A surface that mixes hydrophobic side chains with charged ones poses a chemical problem: a binder gains by shielding the former from water, but pays for every charge it buries without a partner. Our site is of this kind, a mostly helical face of a bacterial Rdx family protein where leucine and isoleucine lie among glutamates and lysines. The binder is a nanobody, whose variable loops are called CDR1, CDR2 and CDR3. Every structure and every verdict on binding here comes from computation, not experiment.

Target sequence: MNEIVINYCKPCGYIKQATKAAELLKNELGIEAELMPGKGGIFNITVNGEIVAKRTRYGFPQDEEILKGVSGKINNQKNL

Starting nanobody: QVQLQESGGGLVQAGGSLRLSCAASGNIDRLFAMGWYRQAPGKERELVASINVVDVTNYADSVKGRFTISRDNAKNTVYLQMNSLKPEDTAVYYCAAVSFSGAGRGSTGLIRADYWGQGTQVTVSS

Residues are numbered sequentially along each chain, without an antibody numbering scheme. At the outset, the nanobody's Phe32 in CDR1 rests against target Glu28 and Leu29. In CDR2, Asn52 hydrogen-bonds to the backbone of target Glu28, Val54 contacts target Leu29 and Ser71, and Val56 also meets that leucine. Phe100 in CDR3 lies against target Glu64, Leu67 and Lys68. All mutations are in the nanobody, and each mutant is compared with the parent sequence, the best design so far.

We begin with Arg30Ser+Ser101Ala+Arg105His. Neither Arg30 in CDR1 nor Arg105 in CDR3 has a lasting target contact, and Ser101 in CDR3 only grazes target Glu64. This mutant is expected to be a stronger binder, and it becomes the parent sequence. Ser30 stays clear of the target, Ala101 still grazes Glu64, and His105 now brushes target Glu28. Such small differences do not explain the gain, and no single mutation can be credited.

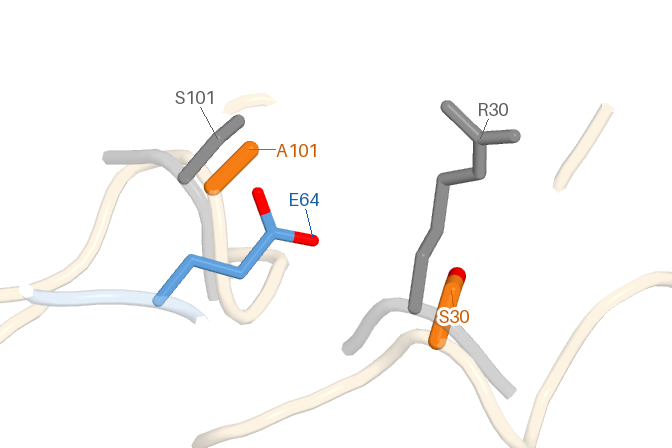
Ser101Ala and Arg30Ser with target Glu64; in close-ups, old side chains are gray, new ones orange and target residues blue. Each close-up shows one of several predicted models, with close polar atoms joined by dashes; the text goes by what most predictions agree on, which may be fewer bonds.

Next is Phe32Arg+Ala101Arg+Gly104His. Phe32 covers target Glu28 and Leu29, while Ala101 skims target Glu64 and Gly104 skims target Leu24, Glu28 and Leu67. The result is expected to be a weaker binder. Arg32 forms a salt bridge with Glu28, Arg101 hardly reaches Glu64, and His104 has no steady contact. CDR2 shifts its polar contacts, gaining a salt bridge from Asp55 to target Lys78, but positions 32, 54 and 56 all lose their packing on Leu29. Exposed ion pairs probably repay little of the cost of uncovering a leucine.

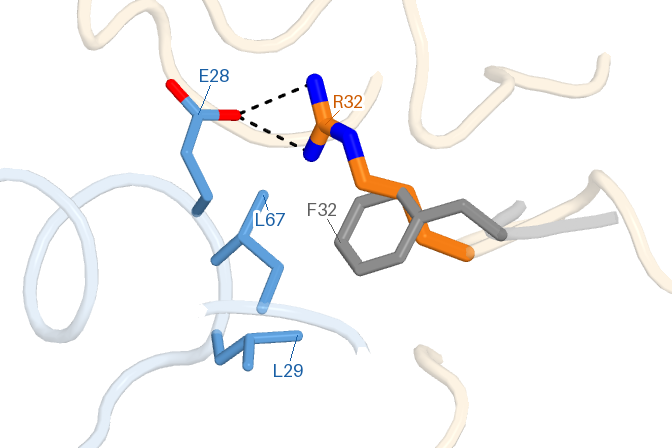
Phe32Arg with target Glu28, Leu29 and Leu67.

Asn52Thr+Gly104Tyr changes both the asparagine bonded to the backbone of target Glu28 and the glycine near target Leu24, Glu28 and Leu67. We expect a much weaker binder. No reliable pose emerges, so there are no new contacts to read. Threonine may be too short to keep the hydrogen bond, or the tyrosine may not fit.

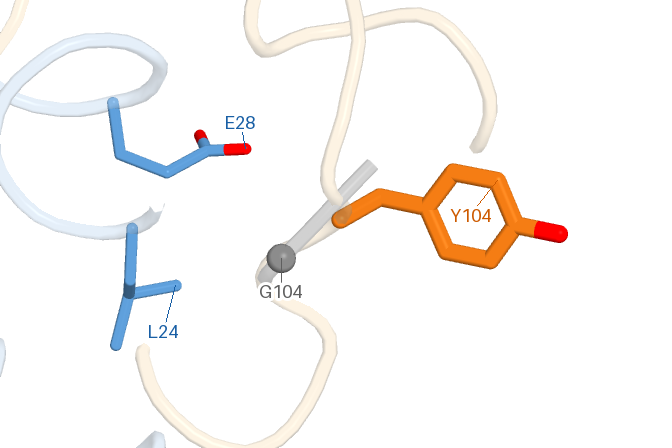
Gly104Tyr with target Leu24 and Glu28.

In Val54Glu+Gly106Leu, the valine being replaced sits against target Leu29, Ser71 and Ile74, and the glycine lightly touches target Glu28. This mutant is also expected to be a much weaker binder, with no dependable placement on the target. A carboxylate among hydrophobic neighbours would lose water without gaining a partner, though the added bulk at 106 could contribute too.

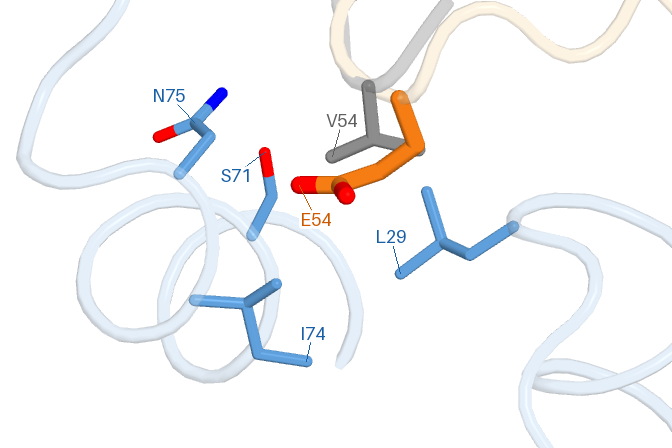
Val54Glu with target Leu29, Ser71, Ile74 and Asn75.

Consider Ala103Pro+Gly106Tyr, both in CDR3. Each original residue grazes target Glu28, and Ala103 also grazes target Leu67. A much weaker binder is expected, and the pose is uncertain. Proline restricts the backbone and lacks an amide hydrogen, while replacing glycine removes conformational freedom, so either could distort the loop.

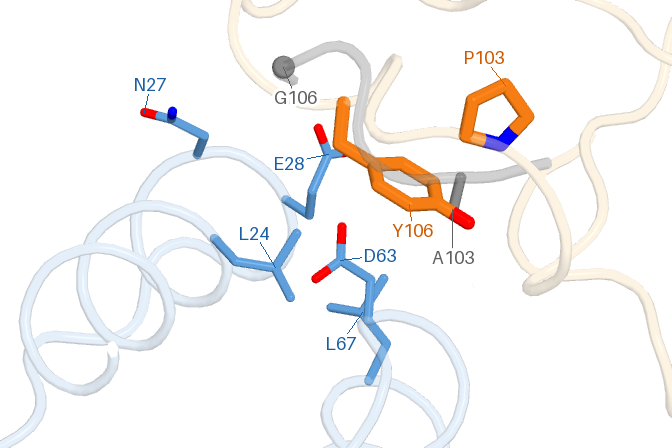
Gly106Tyr and Ala103Pro with target Leu24, Asn27, Glu28, Asp63 and Leu67.

Phe32His+Ala101Phe alters the ring lying on target Glu28 and Leu29 and the alanine beside target Glu64. The pair is expected to make a far weaker binder, for which no trustworthy complex is obtained. Histidine is more polar than phenylalanine and may cover a leucine poorly; the large ring at 101 is an equally plausible cause.

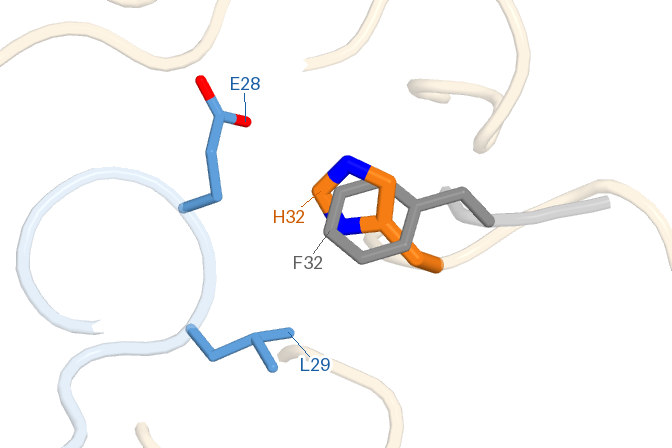
Phe32His with target Glu28 and Leu29.

Phe32Tyr+Ser107Gly changes the same ring over target Glu28 and Leu29, along with a CDR3 serine that has no steady contact. This mutant is expected to bind about as well as the parent sequence, which we keep. Tyr32 preserves the packing and hydrogen-bonds to Glu28, including its backbone, while Gly107 brushes that residue. New hydrogen bonds need not bring a net gain, perhaps because they replace bonds to water.

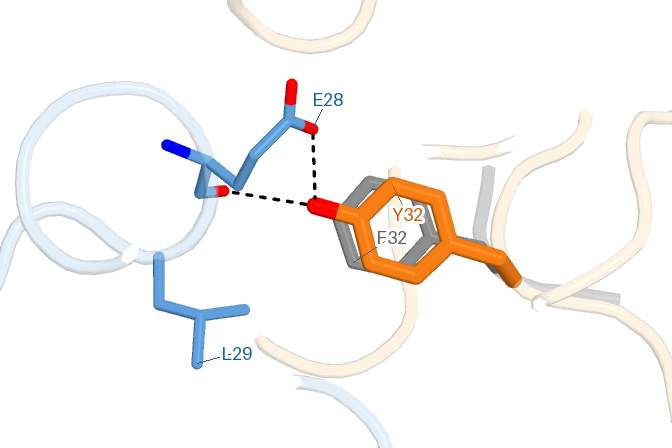
Phe32Tyr with target Glu28 and Leu29.

Now take Ala101Ser+Ala103Pro+His105Thr. The old contacts are all light: Ala101 with target Glu64, Ala103 with target Glu28 and Leu67, and His105 with that same Glu28. The expectation is a much weaker binder, and its position on the target is unresolved. Both mutants with Pro103 have now fared badly, which suggests backbone strain without isolating it.

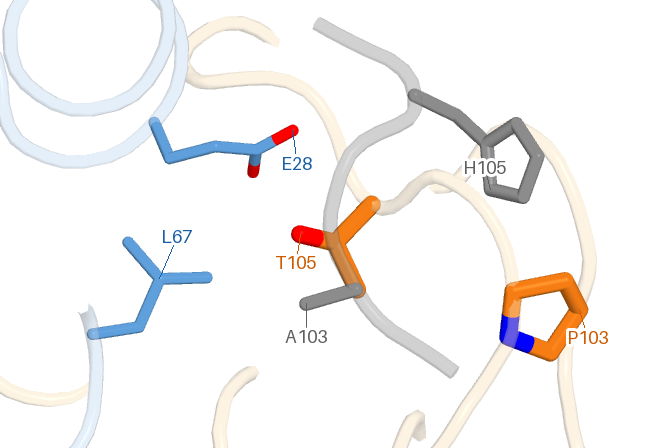
His105Thr and Ala103Pro with target Glu28 and Leu67, the mutant laid onto the parent's pose.

Phe100Tyr+Gly104Leu+His105Met adds a hydroxyl to the ring resting on target Glu64, Leu67 and Lys68. It also replaces two residues that skim target Glu28, of which Gly104 also approaches target Leu24 and Leu67. It is expected to be a weaker binder, and its pose cannot be trusted. Histidine, tyrosine and leucine at 104 have each accompanied a loss, so this position may need glycine's small size or flexibility.

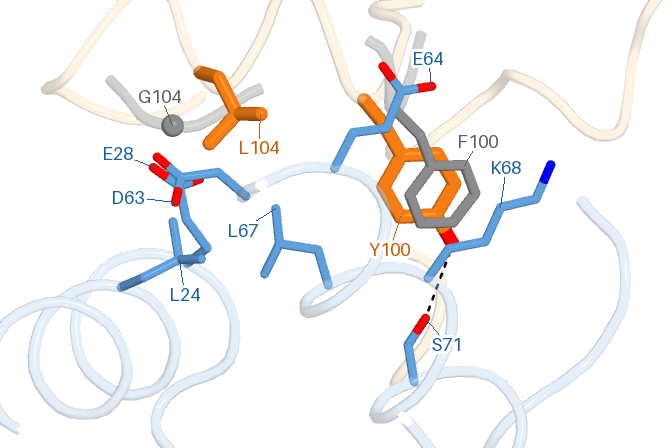
Phe100Tyr and Gly104Leu with target Leu24, Glu28, Asp63, Glu64, Leu67, Lys68 and Ser71.

With Ala103His+Gly106Arg, larger side chains replace an alanine grazing target Glu28 and Leu67 and a glycine grazing the same glutamate. Again we expect a weaker binder. His103 makes no lasting contact, and Arg106 only brushes Glu28, forming no salt bridge. Opposite charges presumably help only when the loop can bring them together in a suitable geometry.

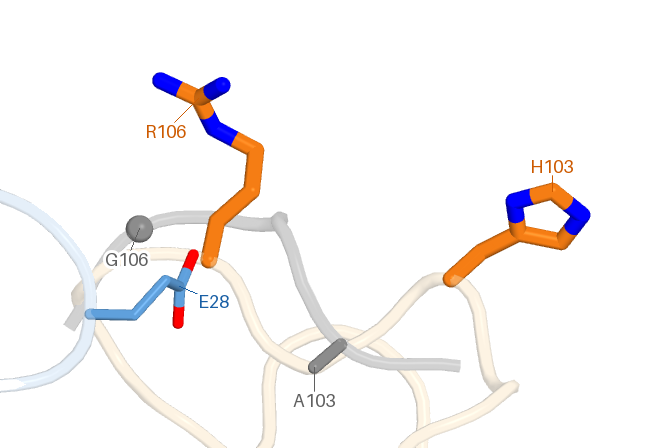
Ala103His and Gly106Arg with target Glu28, the parent laid onto the new pose.

Phe100Pro+Gly106Asp replaces the ring on target Glu64, Leu67 and Lys68, and the glycine next to target Glu28. This mutant is expected to be a much weaker binder, with no credible pose. Proline offers much less packing surface, and aspartate could repel Glu28. Since hydrophobic, aromatic, basic and acidic residues at 106 all appear in weaker mutants, charge alone is unlikely to be the issue.

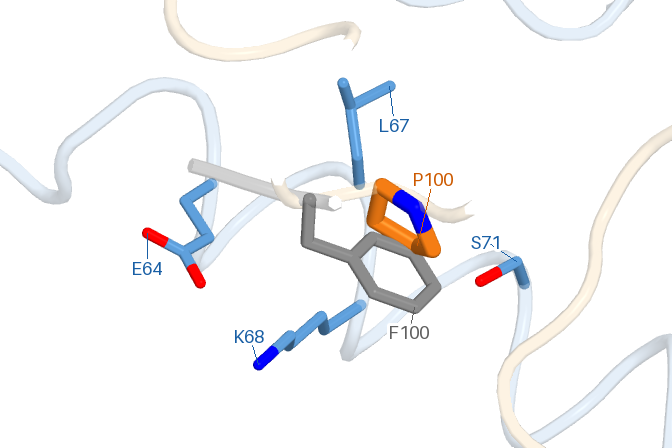
Phe100Pro with target Glu64, Leu67, Lys68 and Ser71.

We turn to Phe32Ile+Ile111Ser. Phe32 contacts target Glu28 and Leu29, whereas Ile111 in CDR3 has no steady contact. A stronger binder is expected, and both mutations enter the parent sequence. Ile32 packs against target Leu29 and Leu67, while Ser111 stays off the target. Asn52 moves its hydrogen bond to the backbone of Leu29 and packs there as Val56 lets go, and the backbone of Val54 bonds to target Lys78. A branched aliphatic side chain plausibly suits the two leucines better than a flat ring, although Ser111 may contribute indirectly.

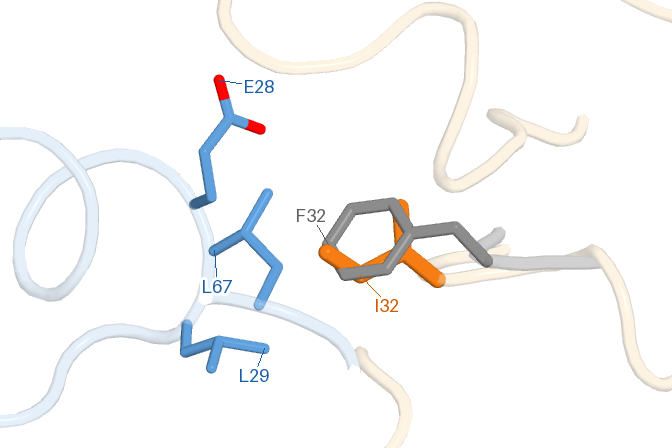
Phe32Ile with target Glu28, Leu29 and Leu67.

In Ala33Ile+Ala101Ser+Thr108Leu, Ala33 of CDR1 starts with no lasting contact, Ala101 grazes target Glu64, and Thr108 of CDR3 rests on target Asn27. The combination is expected to be a much weaker binder. Without a reliable pose the cause is unclear; isoleucine at 33 might crowd the nanobody's own loops, and serine at 101 might alter CDR3.

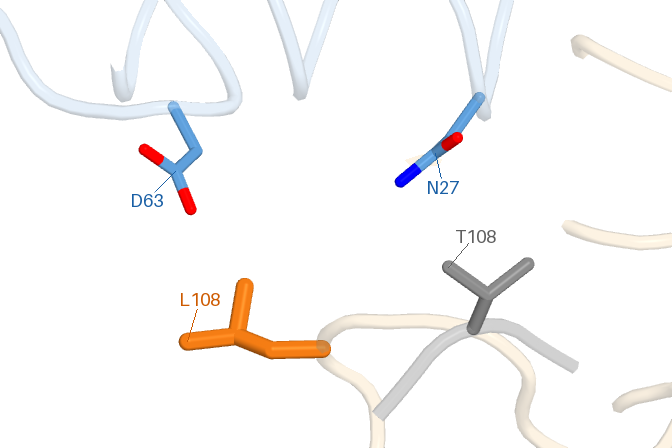
Thr108Leu with target Asn27 and Asp63, the mutant laid onto the parent's pose.

Ile32Tyr+Arg112Ile replaces the isoleucine on target Leu29 and Leu67, and a CDR3 arginine that forms a salt bridge with target Glu28. This is expected to be a weaker binder. Tyr32 touches both leucines and hydrogen-bonds to Glu28, but Ile112 makes no steady contact. Asn52 returns to the Glu28 backbone, and Val56 regains Leu29 while Val54 loses target Ile74. The missing salt bridge, the shifted CDR2 or both may be responsible.

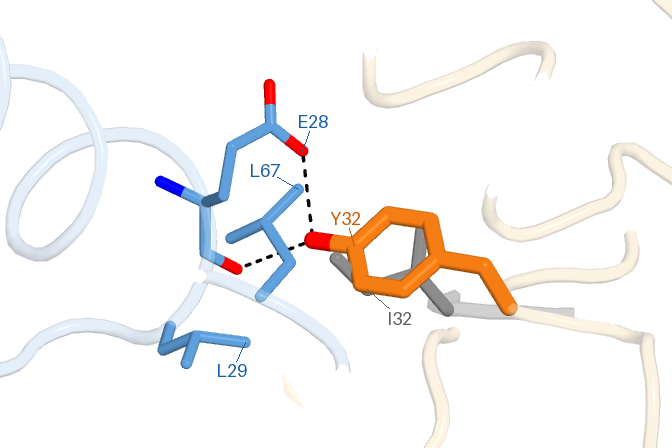
Ile32Tyr with target Glu28, Leu29 and Leu67.

Ile32Phe+Ala101Ser restores two starting residues, in place of the isoleucine against target Leu29 and Leu67 and the alanine near target Glu64. Here we expect a much weaker binder. Phe32 packs on target Glu28 and Leu29, giving up Leu67, and Ser101 still grazes Glu64. As with tyrosine, Asn52 reverts to the Glu28 backbone and Val54 leaves target Ile74. A ring at 32 thus seems to seat CDR2 differently, though Ser101 may share in the loss.

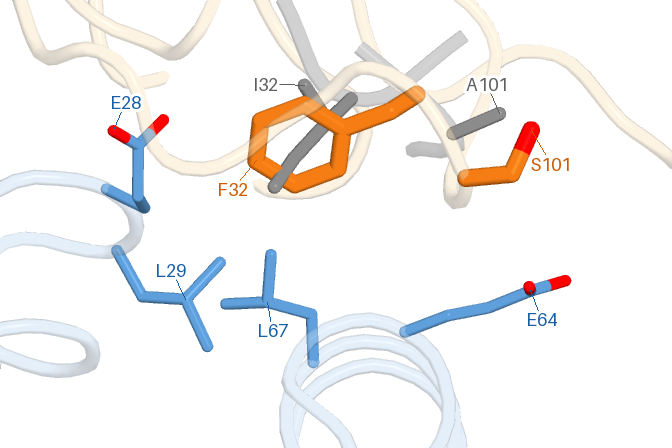
Ile32Phe and Ala101Ser with target Glu28, Leu29, Glu64 and Leu67.

Thr108Leu+Asp114Glu changes the threonine on target Asn27 and a CDR3 aspartate with no steady contact. This mutant is expected to be a much stronger binder, and it becomes the parent sequence. Leu108 only skims target Asn27 through Gly30, and Glu114 stays off the target. Elsewhere, the backbones of His105, Gly106 and Ser107 gain hydrogen bonds to target Glu28, while Ala103 stops packing on it and Asn52 stops packing on target Leu29. The gain probably comes from a reshaped CDR3. Leu108 also appeared in a much weaker mutant, so its effect cannot be judged apart from its companions.

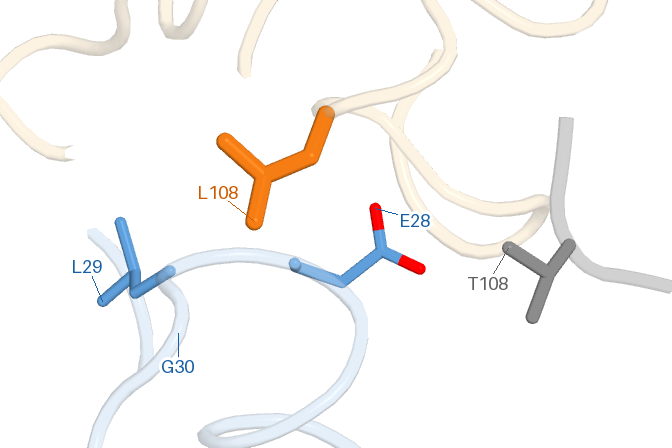
Thr108Leu with target Glu28, Leu29 and Gly30, the parent laid onto the new pose.

Ala101Ser+Glu114Asp replaces the alanine grazing target Glu64 and the glutamate that lacks a steady contact. The mutant is expected to be a much weaker binder. Both new residues behave like the old ones, and the lost packing of Ser107 on target Glu28 hardly explains so large a drop. Every return to Ser101 has accompanied a large loss, but always alongside other mutations.

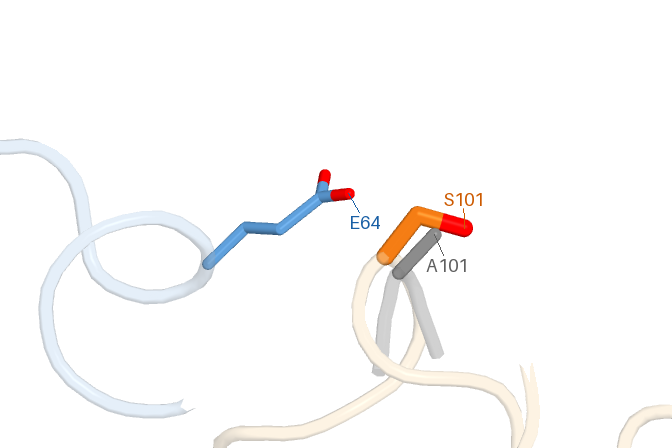
Ala101Ser with target Glu64.

The best design overall therefore carries Arg30Ser+Phe32Ile+Ser101Ala+Arg105His+Thr108Leu+Ile111Ser+Asp114Glu. It is expected to be a much stronger binder than the starting nanobody, and its interface is predicted with confidence.

Final sequence: QVQLQESGGGLVQAGGSLRLSCAASGNIDSLIAMGWYRQAPGKERELVASINVVDVTNYADSVKGRFTISRDNAKNTVYLQMNSLKPEDTAVYYCAAVSFAGAGHGSLGLSRAEYWGQGTQVTVSS

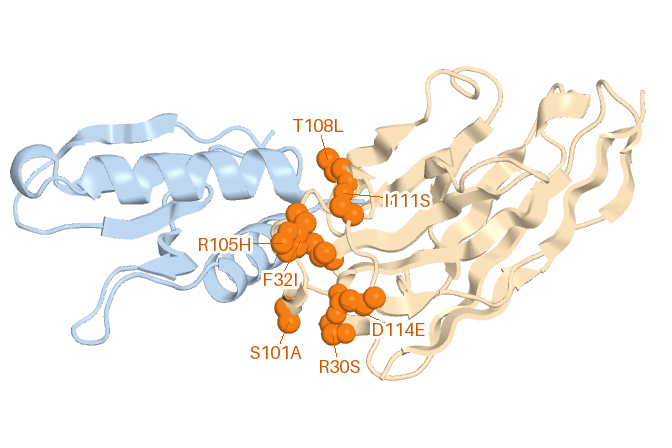
The final complex, with the target pale blue, the nanobody pale orange and side chains that differ from the start as orange spheres.

For this target, the predictions favor hydrophobic cover from three nanobody positions: a branched Ile32 on target Leu29 and Leu67, a compact Val54 on target Leu29, Ser71 and Ile74, and an aromatic Phe100 on target Glu64, Leu67 and Lys68. CDR2 adds polar contacts, with Asn52 bonding to the backbone of target Leu29, the Val53 backbone to target Asn75, and Asp55 pairing with target Lys78.

For target Glu28, they favor hydrogen bonds from the CDR3 backbone at 104 through 107, helped by the Ser107 side chain. That loop fares best with glycine at 104 and 106, alanine at 101 and 103, and Leu108 together with Glu114. With the caution that mutations always came in groups, the predictions argue against charge at 32 or 54, proline at 100 or 103, serine at 101, and larger residues in place of those two glycines.